Mutations in a minibinder against a DUF4062 domain-containing protein

The target was a DUF4062 domain-containing protein from Chloroflexota, possibly a single domain of it.

Target sequence: MPPIRLYVSSSPELAPEREALGRAVASLPVSIGWEIHHTPAPGEPVGEVLPFVASCDLYVAILGADFAAPMGSEWQRAMEGERYVLAFYREGLHSPSAQWVLQQRQVEWEPFTSVGDLEGLLVRRLARVLLDRGERLGLHLEDVEGLLALLAEEGERPDEPDRRRGAGRSGVILGREGPAR

Starting minibinder: QDFDFEAVIEYLHHQLKNPDLDEDELEWYYEMARELAEKNKGDPELEEAFREFEEEYREKMKKFQ

Backbone model:
């Protein structure tokens, strides 16, 4: 079974947040593997990761103070490829470029205040994405049981998949319904 | 173990309420419900829950027939 292909686009100063994403993924009780790539370190070329961005299963954007290079190239490639996006922003001061991208509302941006807050959000949102895309991702019954148990521990009810996002599959799932469900 | 099957069957029922399911998704949920029932064969509560799910599945499948 092919792995879930995840790209992580993040502001350079957000190493702890990238580490929290790694922990969140590792905590998910699924048998399916992951292939994860992320924004290159400052000074390293982005060109080698853009083909992965164009074809990933899931694009996670984590915005801190700035929407800095090369995030614009990553973002453009994900939008052009109509990738499924989970988008998070840290509350606080934002540069003009970060303010601009948040104000465009191309995707639904979810705020976070701390690394621990983000980690909890990521666990819940990744679990929900996997459950909502279970047929496409080829989840087994044991994966569904594990994800549901995880969400129950986090205090989310399995019979109401994210109604805050239920006006559509949120993010940039350009297709079927937009945010309508 | 009782928690596991109840949580899964509730999840499957809730997913069936989505009016935009395509035929492949609907079949996938049904096959998962069948697998759950087989894993817990002999449990009268699950067998009843599966029959209720199967009725709803058949009703939903009518729009693809």
């Amino acid at each position: 079974m092919p792995p879930i292909r995840l790209y992580v686009s993040s502001s350079p100063e957000l190493a702890p947040e990238r580490e929290a994403l790694g922990r969140a993924v590792a905590s998910l009780p699924v048998s399916i593997g992951w292939e994860i790539h992320h924004t290159p370190a400052p000074g390293e070329p982005v060109g080698e990761v853009l083909p992965f961005v164009a074809s990933c299963d899931l694009y996670v954007a984590i915005l801190g103070a700035d929407f800095a290079a090369p995030m614009g190239s990553e973002w453009q490639r994900a939008m052009e490829g109509e990738r499924y996006v989970l988008a998070f922003y840290r509350e606080g001061l934002h540069s003009p470029s970060a303010q601009w991208v948040l104000q465009q509302r191309q995707v639904e941006w979810e705020p976070f205040t701390s690394v621990g807050d983000l980690e909890g959000l990521l666990v819940r949102r990744l679990a929900r994405v996997l459950l909502d895309r279970g047929e496409r991702l080829g989840l087994h019954l044991e994966d569904v049981e594990g994800l549901l148990a995880l969400l129950a521990e986090e205090g989310e009810r399995p019979d109401e998949p994210d109604r805050r996002r239920g006006a559509g599959r949120s993010g940039v799932i350009l297709g079927r319904e937009g945010p309508a469900r | 173990q009782d928690f596991d099957f109840e949580a899964v069957i509730e999840y499957l029922h809730h997913q069936l309420k989505n009016p935009d399911l395509d035929e492949d998704e609907l079949e996938w949920y049904y096959e998962m419900a069948r697998e759950l029932a087989e894993k817990n064969k002999g449990d009268p509560e699950l067998e009843e829950a599966f029959r209720e799910f199967e009725e709803e599945y058949r009703e939903k499948m009518k729009k693809f027939q």

All structures and binding effects described here were predicted by computation, and none was measured.

1. The binder mutations Tyr11Met/Asp24Asn were predicted to diminish binding. Tyr11, in the first helix, had hydrogen-bonded to the backbone of target Leu131 and rested against that residue, Val144 and Leu148. Methionine, with neither ring nor hydroxyl, kept only the Leu148 contact, while binder position 24 still just grazed target Glu135. The pose shifted, and the loss of the tyrosine seemed the likelier cause. The starting design remained the incumbent.

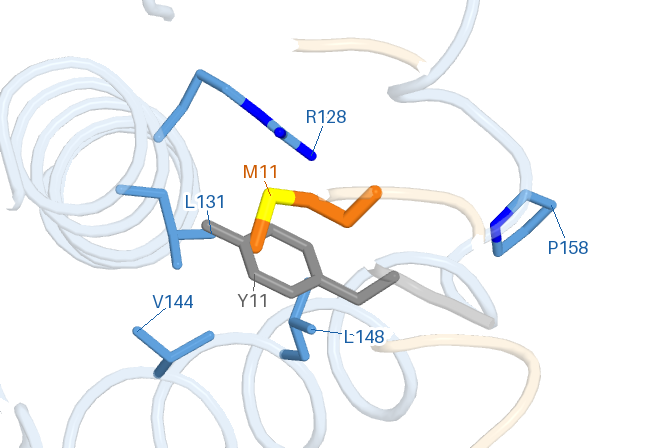
Tyr11Met near target Leu131, Val144 and Leu148, with the old side chain gray, the new one orange and target residues blue. Only one of the repeated predictions is pictured each time, with dashes for its possible hydrogen bonds; the discussion ignores those that don't recur across predictions.

2. Ala7Val/Glu35Tyr was also predicted to diminish binding and was dropped. Binder Val7 only brushed target Leu148 and Pro158. In the second helix, Tyr35 preserved the contact with target Leu141 and removed a negative charge from beside Glu142. However, the binder moved, and although new contacts formed elsewhere, its Lys39 lost a salt bridge to target Glu145, which may have outweighed the gains.

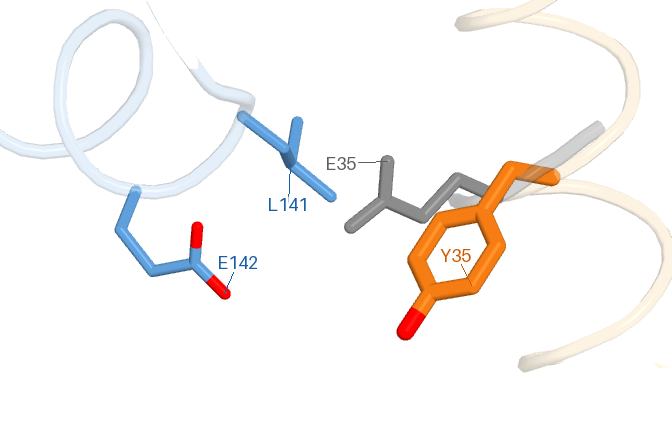
Glu35Tyr beside target Leu141 and Glu142.

3. With Glu35Val/Lys39Gly, predicted binding diminished sharply, and the incumbent stood. The mutant could not be placed reliably on the target. Glycine could not supply the salt bridge from binder Lys39 to target Glu145, and both new residues favor helices less than those they replaced, so a weakened second helix may have contributed.

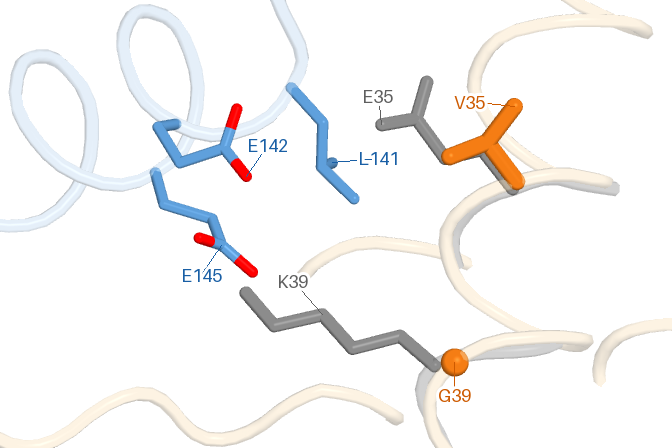
Glu35Val/Lys39Gly laid onto the earlier design's pose, near target Leu141, Glu142 and Glu145.

4. The single mutation Trp28Tyr was predicted to boost binding, and this mutant became the incumbent. The tryptophan, in the binder's second helix, had lain against target Gly134, Glu135 and Leu139. In a shifted pose, tyrosine stayed against Gly134 and Glu135 and hydrogen-bonded to the backbones of Gly134 and Leu139. The smaller ring, the new bonds or both may have improved the fit where the target's helix gives way to a loop.

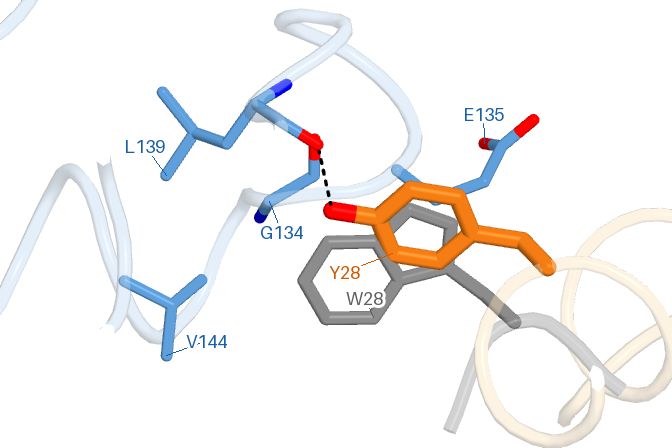
Trp28Tyr among target Gly134, Glu135 and Leu139.

5. Phe3Met/Glu10Pro diminished predicted binding and was not kept. Neither residue at binder position 3 touched the target consistently, and proline gave up the faint contacts of Glu10 with target Pro158, Asp159 and Glu160. Such small changes explained little. More plausibly, proline, which lacks a backbone amide hydrogen, disturbed the first helix just before the binder's Tyr11.

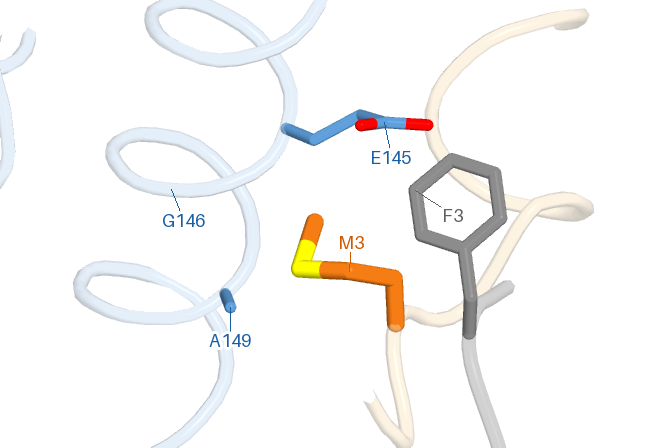
Phe3Met with target Glu145, Gly146 and Ala149.

6. A boost in binding was predicted for Gln1Ser/Phe3His/Met32Leu, and all three mutations were carried forward. Binder positions 1 and 3 had no lasting contact with the target before or after. Met32 had touched target Leu141 and Val144, whereas Leu32, in a shifted pose, touched only Leu141. Leucine suits both a helix and a nonpolar neighbor, but the contacts did not account for the gain, and no mutation could be credited alone.

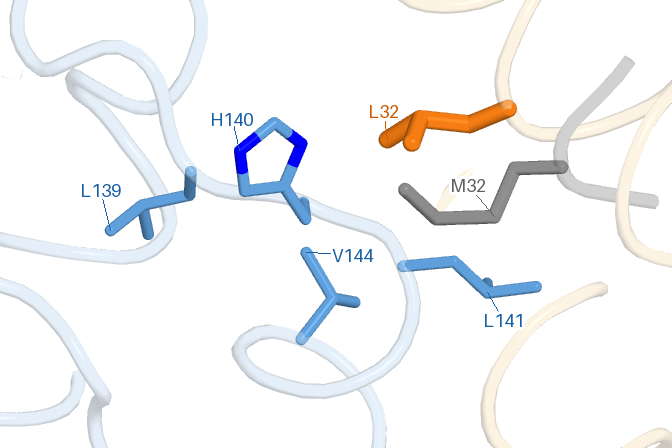
Met32Leu near target Leu141 and Val144.

7. Gln15Asp/Glu25Leu/Leu32Ile was predicted to diminish binding greatly and was discarded. No trustworthy model of the complex emerged. Binder Gln15 had hydrogen-bonded to target Asp132, which an aspartate would probably repel. Leu25 removed a like charge near target Glu135, while Ile32 put a β-branched side chain where leucine had met target Leu141. Charge repulsion at position 15 was a reasonable suspect, though it was not isolated.

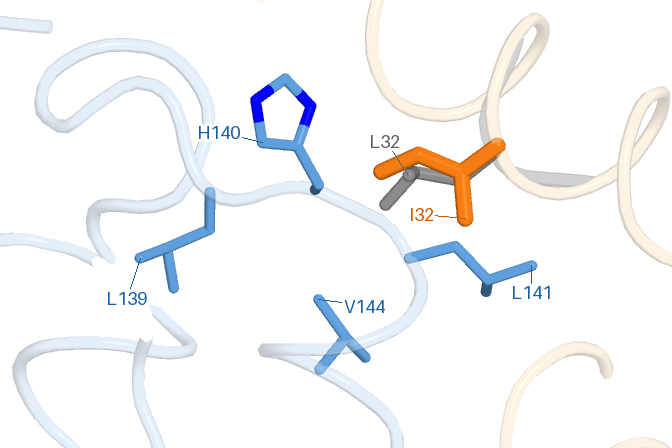
Leu32Ile laid onto the earlier design's pose, near target Leu139, His140, Leu141 and Val144.

8. Asp24Lys/Tyr28Phe was predicted to boost binding and gave a new incumbent. Binder Asp24 had sat near the like charge of target Glu135; lysine instead lay against that residue, and as the pose adjusted, the unfavorable approach of binder Glu25 to it eased too. Phe28 gave up the hydrogen bond to the backbone of target Leu139 but contacted Gly134, Glu135 and Leu139. Relief of repulsion may have helped, and the hydroxyl at position 28 appeared dispensable, at least alongside Lys24.

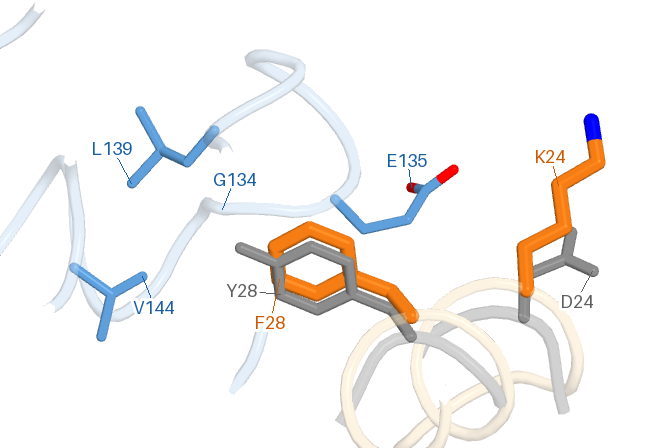
Tyr28Phe/Asp24Lys near target Gly134, Glu135 and Leu139.

9. Asn18Gln left predicted binding essentially unchanged, so the incumbent was retained. The asparagine, in the loop between the binder's first two helices, had made no regular contact with the target, and the longer glutamine just reached target Arg176. The pose shifted and binder Ala7 left target Leu148, with little net effect.

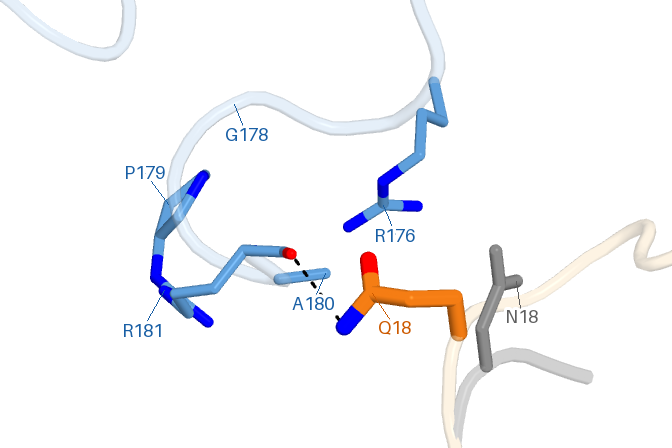
Asn18Gln with target Arg176 and Arg181.

10. For Val8His/His14Tyr, the prediction was greatly diminished binding, and the mutant was set aside. Binder Val8 had rested on target Leu148, and histidine extended to Leu141 and Val144 as well. Binder Tyr14 added target Pro158 to the existing contact with Asp159. Meanwhile, binder Ala7 and Leu36 lost their hold on target Leu148 and Leu141, respectively. A bulkier, polar ring may have fitted this hydrophobic patch poorly despite its wider reach.

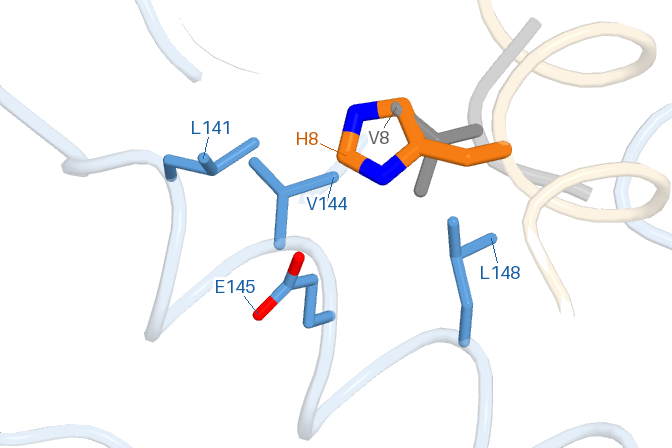
Val8His beside target Leu141, Val144 and Leu148.

11. Glu10His/Tyr29Arg was likewise predicted to diminish binding steeply and was not adopted. Binder His10 lost the glutamate's light contacts with target Pro158 and Asp159. Binder Tyr29 had only skimmed target Leu131 and Asp132, whereas arginine hydrogen-bonded to the backbone of Asp132. The pose moved, drawing binder Glu35 onto target Leu141 and binder Ala7 off target Leu148. These changes did not explain so large a decline.

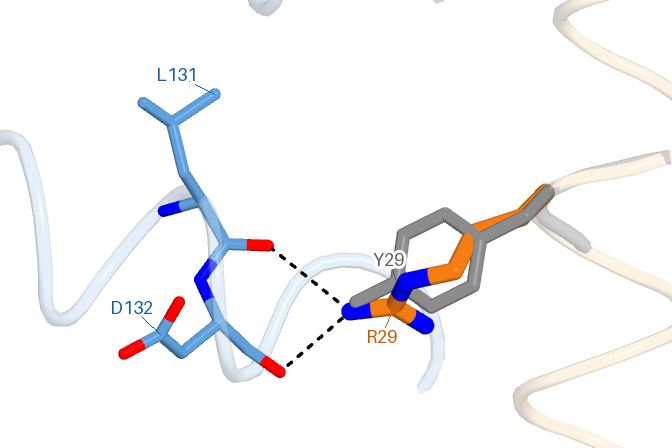
Tyr29Arg near target Leu131 and Asp132, with the old binder laid onto the new pose.

12. Predicted binding was severely diminished by Val8Asp/Glu25Phe/Phe28Glu, and the incumbent stayed. The mutant's position on the target was too uncertain to assign contacts. Binder Val8 had touched target Leu148, Glu25 had touched target Glu135, and Phe28 had covered target Gly134, Glu135 and Leu139. The new carboxylates probably suited neither site, with Asp8 facing a nonpolar surface and Glu28 facing a like charge. The role of Phe25 could not be separated.

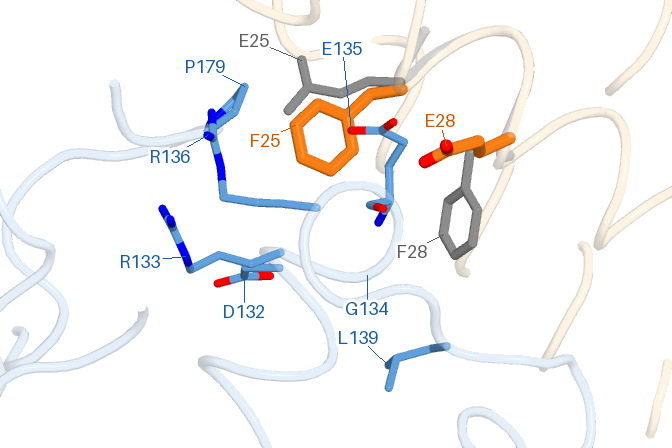
Phe28Glu/Glu25Phe laid onto the earlier design's pose, near target Gly134, Glu135 and Leu139.

13. Tyr11Phe/Asp20Ile/Glu25Ser was predicted to diminish binding and was dropped. Binder Phe11 preserved the contacts with target Leu131, Val144 and Leu148, but could not hydrogen-bond to the Leu131 backbone. Binder Ile20 lost a marginal contact with target Arg181, and Ser25 scarcely reached target Glu135. The result suggested a role for the tyrosine hydroxyl, although the other mutations could have shared the cost.

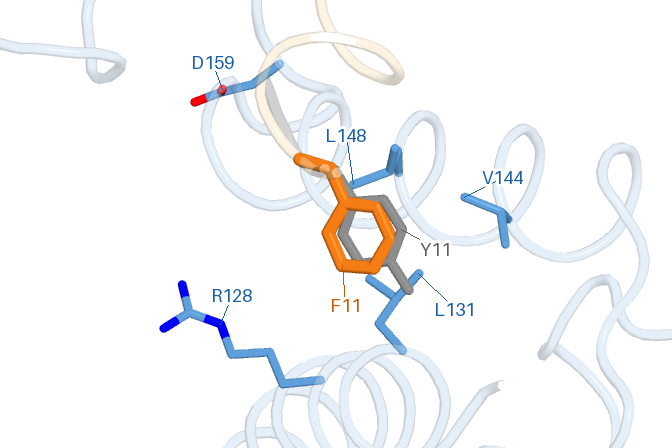
Tyr11Phe among target Leu131, Val144 and Leu148.

14. Diminished binding was the prediction for Tyr11Leu/Glu35Ala, which did not displace the incumbent. Like methionine earlier, binder Leu11 touched only target Leu148, giving up Val144, Leu131 and the backbone hydrogen bond. In the shifted pose, binder Ala35 settled against target Leu141, binder Leu32 reached target Val144, and binder Glu25 formed a salt bridge with target Arg169. These gains apparently could not replace the tyrosine.

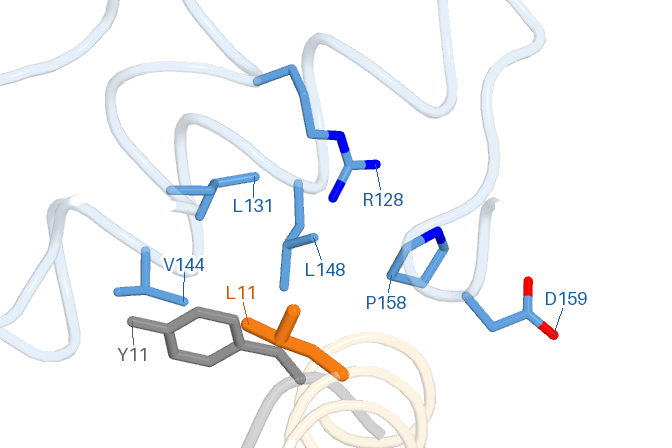
Tyr11Leu near target Leu131, Val144 and Leu148.

15. Phe28Trp/Glu35Ser was predicted to leave binding about the same and was not carried forward. Binder Trp28 covered target Gly134, Glu135 and Leu139, as phenylalanine had, and added a hydrogen bond to the Leu139 backbone. Binder Ser35 made closer contact with target Leu141 than glutamate had. Unless the two mutations offset each other, this suggested that the site accepted different aromatic rings and gained little from the extra bond.

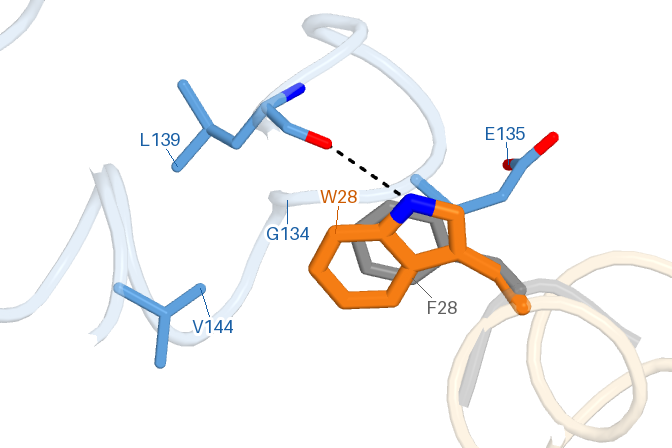
Phe28Trp beside target Gly134, Glu135 and Leu139.

The best design overall was mutant 8, which differed from the start by Gln1Ser/Phe3His/Asp24Lys/Trp28Phe/Met32Leu. Together these mutations were predicted to boost binding greatly, and the interface was modelled with confidence.

Final minibinder: SDHDFEAVIEYLHHQLKNPDLDEKELEFYYELARELAEKNKGDPELEEAFREFEEEYREKMKKFQ

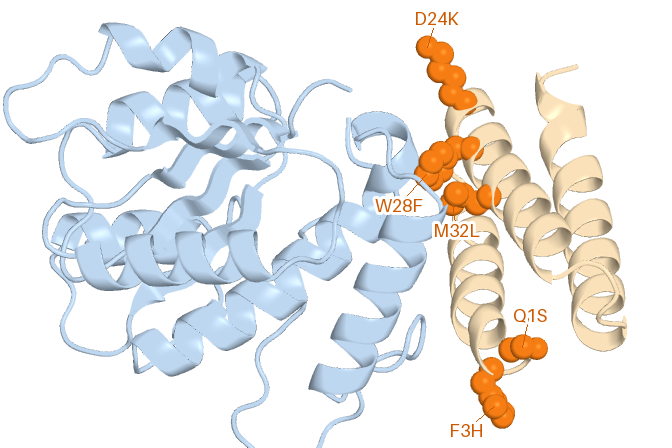
The whole final complex, with the target pale blue, the binder pale orange and side chains that differ from the start as orange spheres.

Against this target, the predictions favored a binder that covered a hydrophobic patch and respected its acidic border. In the binder's first helix, tyrosine at position 11 combined contact with target Leu131, Val144 and Leu148 with a backbone hydrogen bond, and every mutant that replaced it fared worse. Small nonpolar residues at positions 7 and 8 suited target Leu148. In the second helix, the predictions favored an aromatic ring at position 28 against target Gly134, Glu135 and Leu139, and leucines at 32 and 36 against target Leu141.

Along the border, the preferred design paired binder His14 with target Asp159, Gln15 with target Asp132, Lys24 and Glu25 with target Glu135, and Lys39 with target Glu145. The predictions argued against acidic residues at binder positions 8, 15, 24 and 28, a bulky polar ring at 8, and proline or glycine within the contacting helices. These cautions came from combined mutations and so remained inferences.